Substitutions in a minibinder against a Thermoplasmata glutaredoxin domain-containing protein

Target sequence: MIRLEMRKKPILFSLENCKRCEYVKSRIPDGVDIEIKTYPHDIKDWSPEQLAEACYYEVYTDLQRTAPILLLPDGRKITSVIEIKNLLKELKG

Starting binder sequence: NVSREFRLRDVRARLRGGKWHVTVFLTDRRTGAKVAAVLIIADGRIRVQVAATDPDLQRRLERMGNRFGRELYRSYAREVEAAIEKVRAALQ

Predicted complex (target, then binder):
């Protein structure tokens, strides 16, 4: 159906106190157009807005299993740290 | 009875892809767990997507499926319709 967003960009979903997430964030090249959303490590501490957001992007279950998650504009979810790094380098260039 | 089990915190609507998406924010009265329930309303039907901070509650709500969405609408119809009308007025 009709999308209201004219230009989508990738979203990196991450958790607080997450070493993999910190590693990936530290390796984002300068100038990459990416949105970063960081939630508390424990789901009981998520805000209502974070719950609704995770539901909307369909990452509610996935974030409880692994982080970080790179959500691409086409809807693919990338959970491999190596693959995420490679994709982010490609977005730079 | 949804209102006996949950406290309503907020209702927000947005129009997405020609369908109303109405988010109902709830607190579980028993545990204090937070719930966001997104009602997708189209063609006289209500589908629901739920996210809760308590995993046992999440599993129970998922088992209810779209019945939970219909129960929420029945309990909070005024709030849902008011949220929708607020957005409609803003779009005029």
């Amino acid at each position: 159906m009709i999308r209201l967003e004219m230009r989508k960009k990738p979203i990196l979903f991450s958790l607080e106190n997450c070493k993999r997430c910190e590693y990936v964030k530290s390796r984002i090249p300068d100038g990459v157009d990416i949105e970063i959303k960081t939630y508390p490590h424990d789901i009981k501490d998520w805000s209502p807005e974070q719950l609704a957001e995770a539901c909307y992007y369909e990452v509610y279950t996935d974030l409880q299993r692994t982080a970080p998650i790179l959500l691409l504009p086409d809807g693919r979810k990338i959970t491999s740290v190596i693959e995420i790094k490679n994709l982010l380098k490609e977005l730079k260039g | 009875n949804v209102s006996r089990e949950f406290r309503l915190r907020d209702v927000r609507a947005r129009l997405r892809g020609g369908k109303w998406h109405v988010t109902v924010f709830l607190t579980d009265r028993r545990t204090g767990a937070k719930v966001a329930a997104v009602l997708i309303i189209a063609d006289g039907r209500i589908r629901v997507q739920v996210a809760a901070t308590d995993p046992d509650l999440q599993r129970r709500l998922e088992r209810m499926g779209n019945r939970f969405g219909r129960e929420l609408y029945r309990s909070y119809a005024r709030e849902v319709e008011a949220a929708i009308e607020k957005v409609r007025a803003a779009l005029q």

All structures and effects on binding described here are computed predictions, not measurements.

1. What does Ala36→Tyr, in the binder's third strand, do to binding? Result: Predicted affinity falls. Ala36 rests against Leu51 and Ala52 of a target helix, whereas the mutant has no reliably modelled binding position. A methyl group probably suits this close approach, leaving too little room for an aromatic ring.

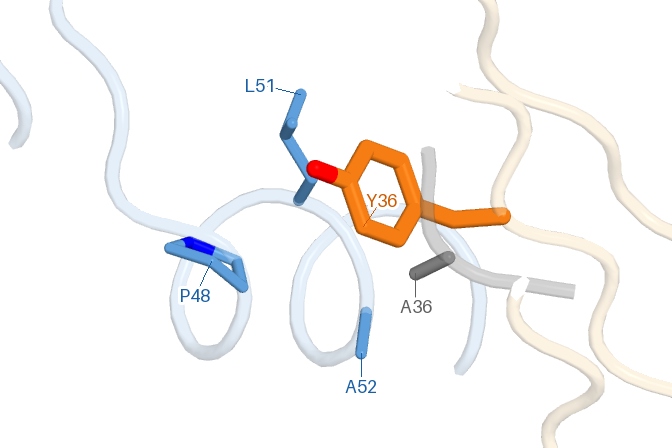
Binder Ala36→Tyr, with the old side chain in gray, the new one in orange, and target Pro48, Leu51 and Ala52 in blue. Dashes in these pictures mark polar contacts in a single prediction; a bond that most other predictions lack is treated as absent in the text.

2. How does the binder respond to Arg12→Gly in its first strand? Result: The mutant ranks lower than the starting design. Arg12 forms a salt bridge with target Glu49, and with glycine the placement of the binder becomes uncertain. Losing the charge pair is a likely cause, though glycine may also loosen the strand.

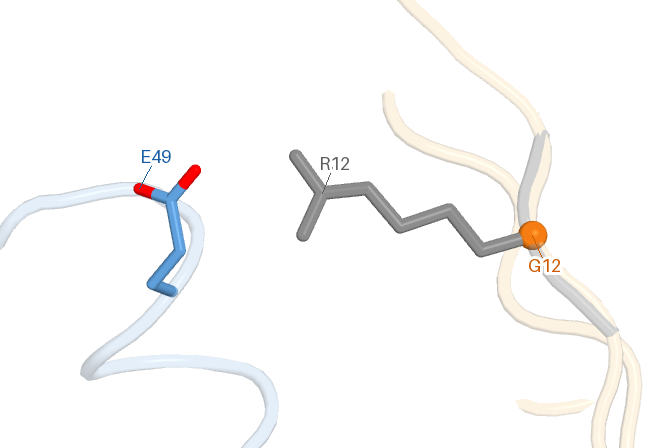
Binder Arg12→Gly, overlaid on the earlier design's pose, with target Glu49.

3. What happens with Arg16→Lys/Lys34→Arg, in the first and third strands? Result: This is a predicted loss. Arg16 lies against target Tyr56 and hydrogen-bonds to it, while Lys34 hydrogen-bonds to the backbone of target Trp46 and touches Pro48. The mutant yields no dependable complex. Both charges are retained, so side-chain shape and reach may matter, but neither substitution can be blamed individually.

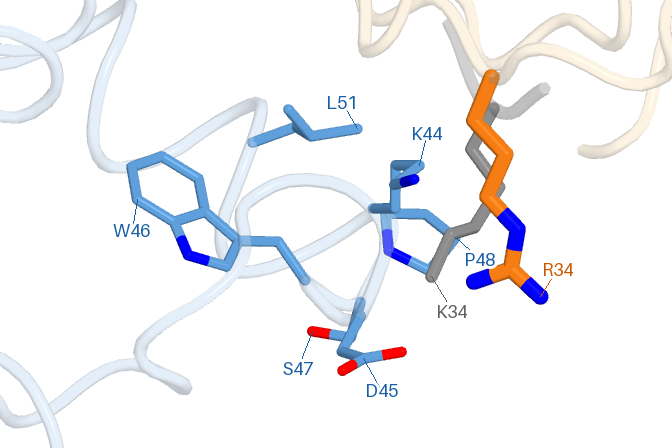
Binder Lys34→Arg with target Lys44, Asp45, Trp46, Ser47, Pro48 and Leu51.

4. How does Arg12→Val/Val50→Ile, in the first and fourth strands, fare? Result: It is expected to be a weaker binder. Val50 only grazes target Cys55, and the mutant's contacts cannot be assigned. Valine at binder position 12, like glycine, cannot pair with target Glu49, which could explain both outcomes, although the isoleucine may also contribute.

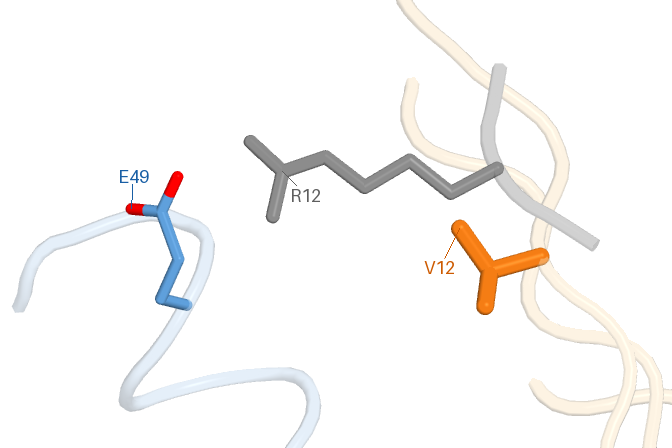
Binder Arg12→Val with target Glu49.

5. What is the effect of Phe25→Leu in the second strand? Result: Predicted affinity is about the same, and the starting design is kept. Phe25 sits against target Pro48 and Ala52, which leucine only just reaches. A smaller hydrophobic side chain seems adequate here despite the lighter contact.

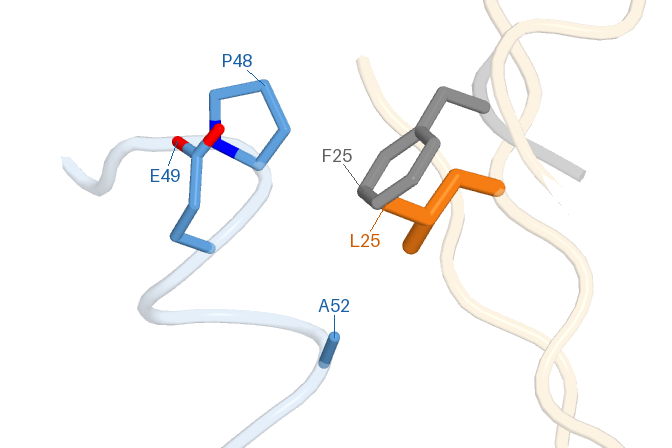
Binder Phe25→Leu with target Pro48, Glu49 and Ala52.

6. What does Gly17→Ser do in the loop after the first strand? Result: The ranking is essentially unchanged, and the substitution is not kept. Neither residue makes a lasting contact with the target, so the added hydroxyl presumably has no partner there.

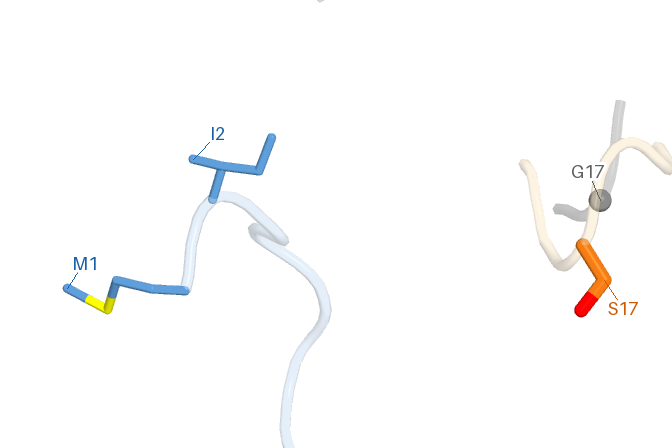
Binder Gly17→Ser with target Met1 and Ile2.

7. What follows from Gln49→Glu/Gln58→Leu, in the fourth strand and first helix? Result: Predicted affinity falls sharply. Binder Gln49 touches target Cys55, and binder Gln58 both leans on and hydrogen-bonds to target Tyr60. The mutant cannot be placed with confidence. A leucine side chain cannot make that hydrogen bond, and glutamate adds a negative charge, so either could be costly.

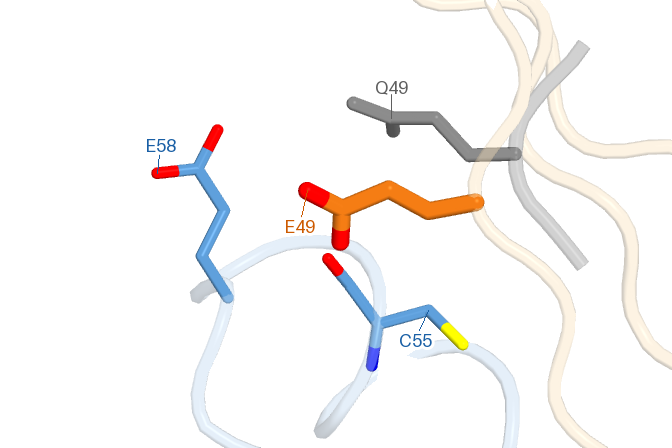
Binder Gln49→Glu, from the double mutant, with target Cys55 and Glu58.

8. What does Gln49→Glu do by itself? Result: It ranks lower, and the starting design remains the best design so far. The glutamine's contact with target Cys55 gives way to an uncertain binding arrangement, perhaps because nearby target Glu58 repels the new carboxylate. The drop is smaller than in mutant 7, suggesting that Gln58→Leu adds to the damage there.

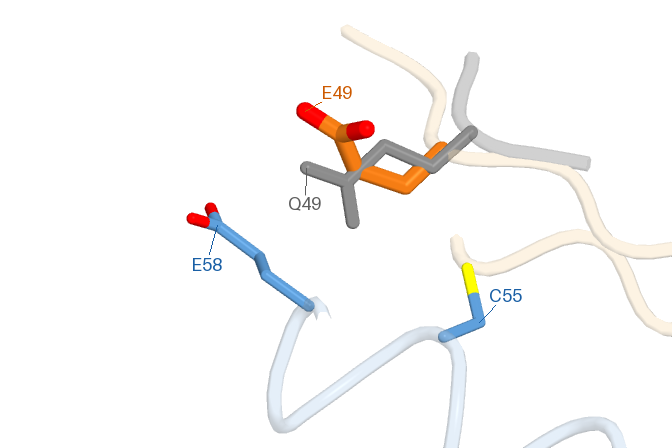
Binder Gln49→Glu alone, with target Cys55 and Glu58.

9. How does Ala52→Trp in the binder's fourth strand compare? Result: A weaker binder is expected. Binder Ala52 hydrogen-bonds through its backbone to target Tyr60, and no trustworthy complex emerges with tryptophan. Although a backbone bond needs no particular side chain, a bulky one may prevent the close approach it requires.

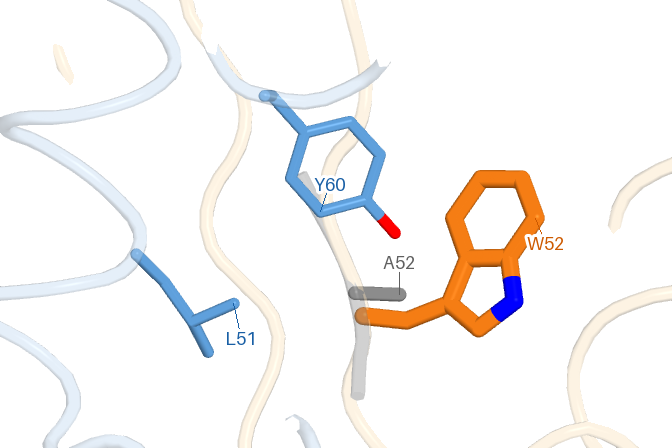
Binder Ala52→Trp with target Leu51 and Tyr60.

10. What happens with Gly17→Trp/Ala51→Ile, in a loop and the fourth strand? Result: The predicted loss is large. Gly17 has no regular partner on the target, but Ala51 nestles against target Leu51 and Tyr60. The mutant's binding position is unresolved. Crowding by the branched isoleucine is a plausible cause, though this pair does not separate it from the effect of tryptophan.

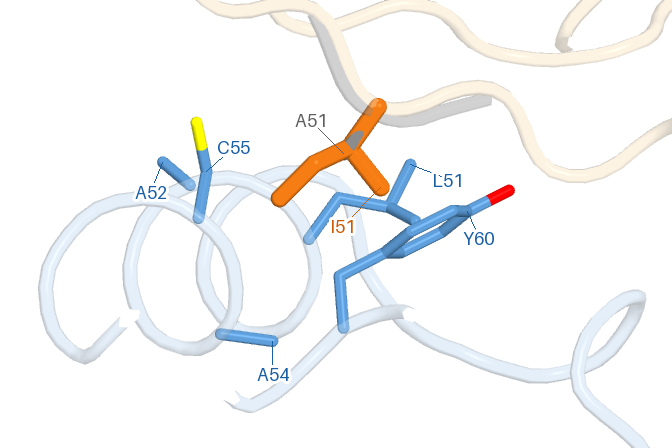
Binder Ala51→Ile, overlaid on the earlier design's pose, with target Leu51, Ala52, Ala54, Cys55 and Tyr60.

11. What is the effect of Gly17→Arg in that loop? Result: Predicted affinity holds about level, and glycine stays. Like glycine and serine, arginine finds no consistent target contact. The position appears to tolerate both size and charge, which adds to the suspicion of isoleucine in mutant 10.

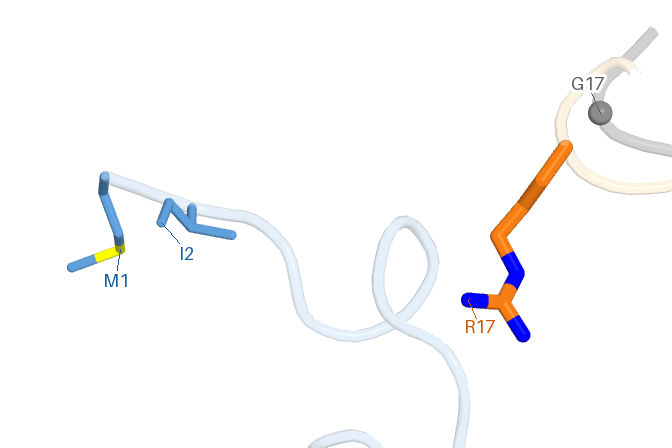
Binder Gly17→Arg with target Met1 and Ile2.

12. How does His21→Tyr/Gln49→Glu, in the second and fourth strands, fare? Result: Predicted affinity rises, and this becomes the best design so far. His21 has no stable target contact, whereas Tyr21 lies against target Tyr56. Binder Glu49 touches target Cys55 and Glu58, bringing like charges close. Elsewhere, binder Glu62 gains a hydrogen bond to target Thr61, and binder Gln58 loses its bond to target Tyr60. Since Gln49→Glu alone ranks lower, the gain probably comes from the tyrosine and its aromatic packing.

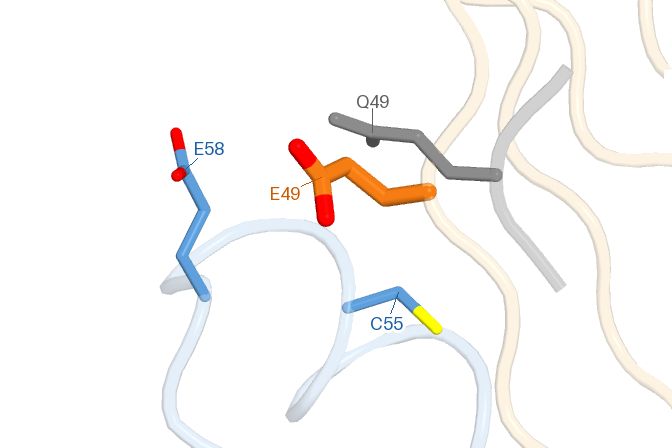
Binder Gln49→Glu, from the His21→Tyr/Gln49→Glu mutant, with target Cys55 and Glu58.

13. What does Ala52→Leu/Gln58→Val, in the fourth strand and first helix, do to mutant 12? Result: It ranks far lower. Both original residues meet target Tyr60, Ala52 by a backbone hydrogen bond and Gln58 by packing, and the mutant has no well-defined bound position. Disturbed fit around that tyrosine would agree with mutants 7 and 9, but each substitution's share is unknown.

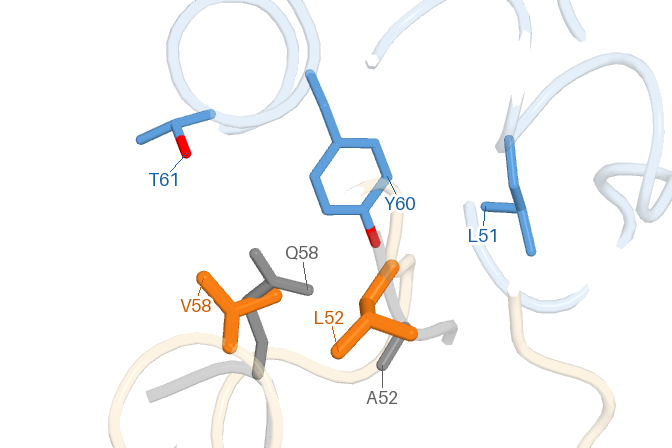
Binder Ala52→Leu/Gln58→Val, overlaid on the earlier design's pose, with target Leu51, Tyr60 and Thr61.

14. How does the binder respond to Ile40→Thr in its third strand? Result: It is expected to be a stronger binder than mutant 12, and Thr40 is carried forward. Neither isoleucine nor the smaller, more polar threonine keeps in contact with the target, and the hydrogen bond from binder Glu62 to target Thr61 disappears. The contacts do not explain this gain.

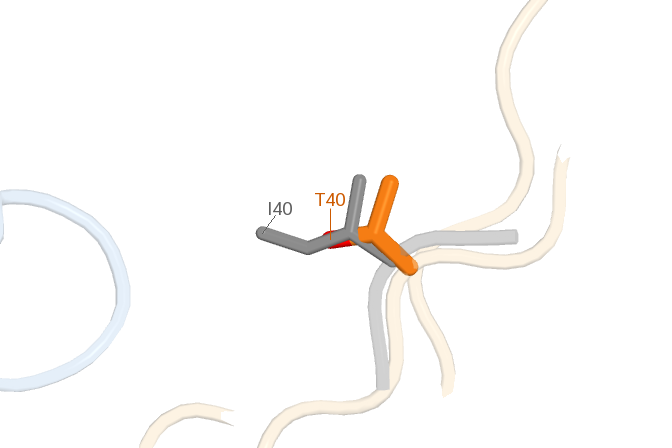
Binder Ile40→Thr, with no target residue near enough to be drawn.

15. What follows from Ala51→Gly in the fourth strand? Result: The predicted gain over mutant 14 is large, making this the best design so far. Alanine presses on target Leu51 and Tyr60, while glycine only brushes those residues and Cys55. Binder Val38 now also reaches target Tyr56. Removing the methyl group may let the sheet settle closer to the target helix, consistent with the crowding proposed for isoleucine in mutant 10.

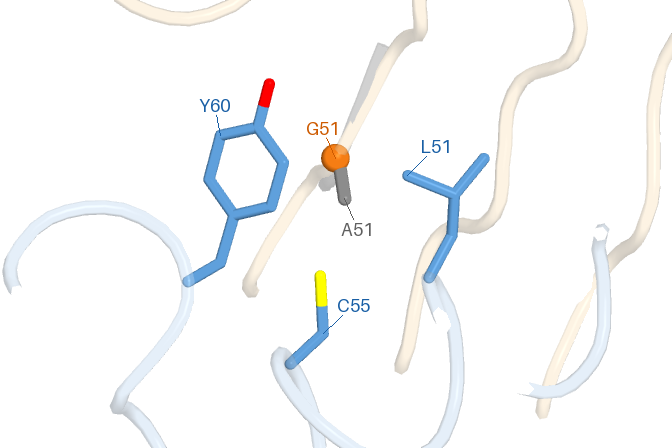
Binder Ala51→Gly with target Leu51, Cys55 and Tyr60.

16. What does Val50→Trp do at the neighbouring strand position? Result: Predicted affinity falls steeply relative to mutant 15. Tryptophan, like valine, merely skims target Cys55 and Tyr60, and binder Arg14 loses its packing against target Tyr56. The large ring may shift the sheet while adding no useful contact of its own.

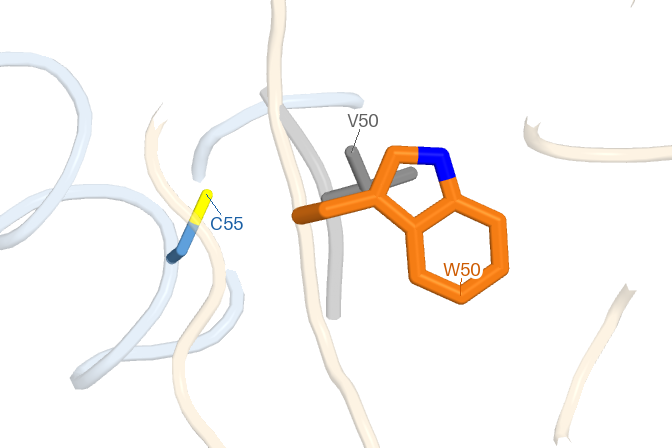
Binder Val50→Trp with target Cys55.

17. How does Val38→Leu in the third strand compare? Result: It ranks far lower than mutant 15. Val38 fits against target Ala52, Cys55 and Tyr56, but the leucine mutant cannot be reliably positioned. Both side chains are hydrophobic, so shape is the likely issue: leucine is longer and lacks the β-branching that suits a strand.

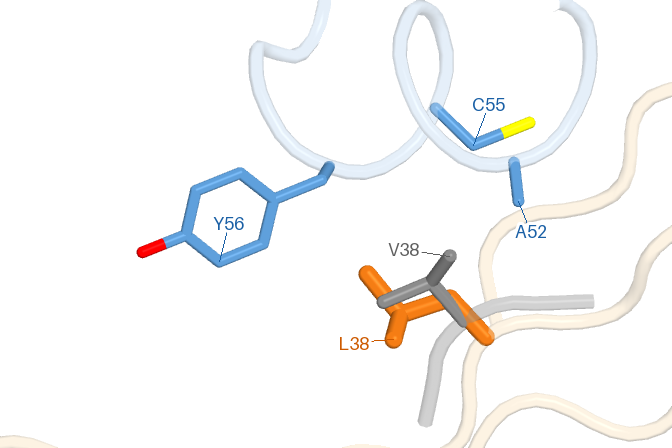
Binder Val38→Leu with target Ala52, Cys55 and Tyr56.

The best design overall is mutant 15, carrying His21→Tyr/Ile40→Thr/Gln49→Glu/Ala51→Gly. It ranks far higher than the starting design, and its interface is predicted with confidence.

Final binder sequence: NVSREFRLRDVRARLRGGKWYVTVFLTDRRTGAKVAAVLTIADGRIRVEVGATDPDLQRRLERMGNRFGRELYRSYAREVEAAIEKVRAALQ

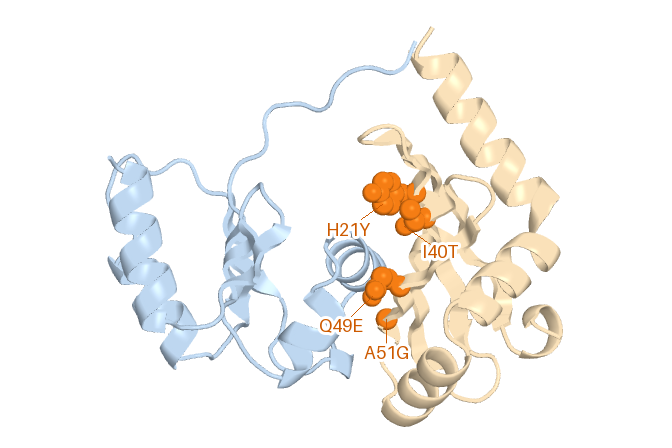
The final complex, with the target in pale blue, the binder in pale orange and the side chains that differ from the start as orange spheres.

For this target, the predictions favor a binder sheet with small residues at its centre, lying close to the helix that runs through target Pro48 to Tyr56. Binder Ala36 meets target Leu51 and Ala52, binder Val38 meets target Ala52, Cys55 and Tyr56, and glycine is preferred to alanine at binder position 51. Larger side chains belong around this centre. Binder Tyr21 and Arg14 lie against target Tyr56, and binder Phe25 covers target Pro48 and Ala52, although leucine serves about as well there.

The modelled interface also uses polar contacts. Binder Arg12 pairs with target Glu49, and both mutants lacking it rank lower. Binder Lys34 hydrogen-bonds to the backbone of target Trp46, and binder Arg47, untested by substitution, pairs with target Glu58. Target Tyr60 is held by the backbone of binder Ala52 and by packing from binder Gln58.

The predictions argue against added bulk at binder positions 36, 38 and 52, and probably 51, and against tryptophan at 50. Hydrophobic replacements for binder Gln58 look unfavorable, though they appear only in double mutants. Binder Glu49 sits near a like charge and is a predicted loss on its own, so its presence in the final design is no reason to copy it. Binder loop position 17 accepts serine or arginine, with no predicted gain from either.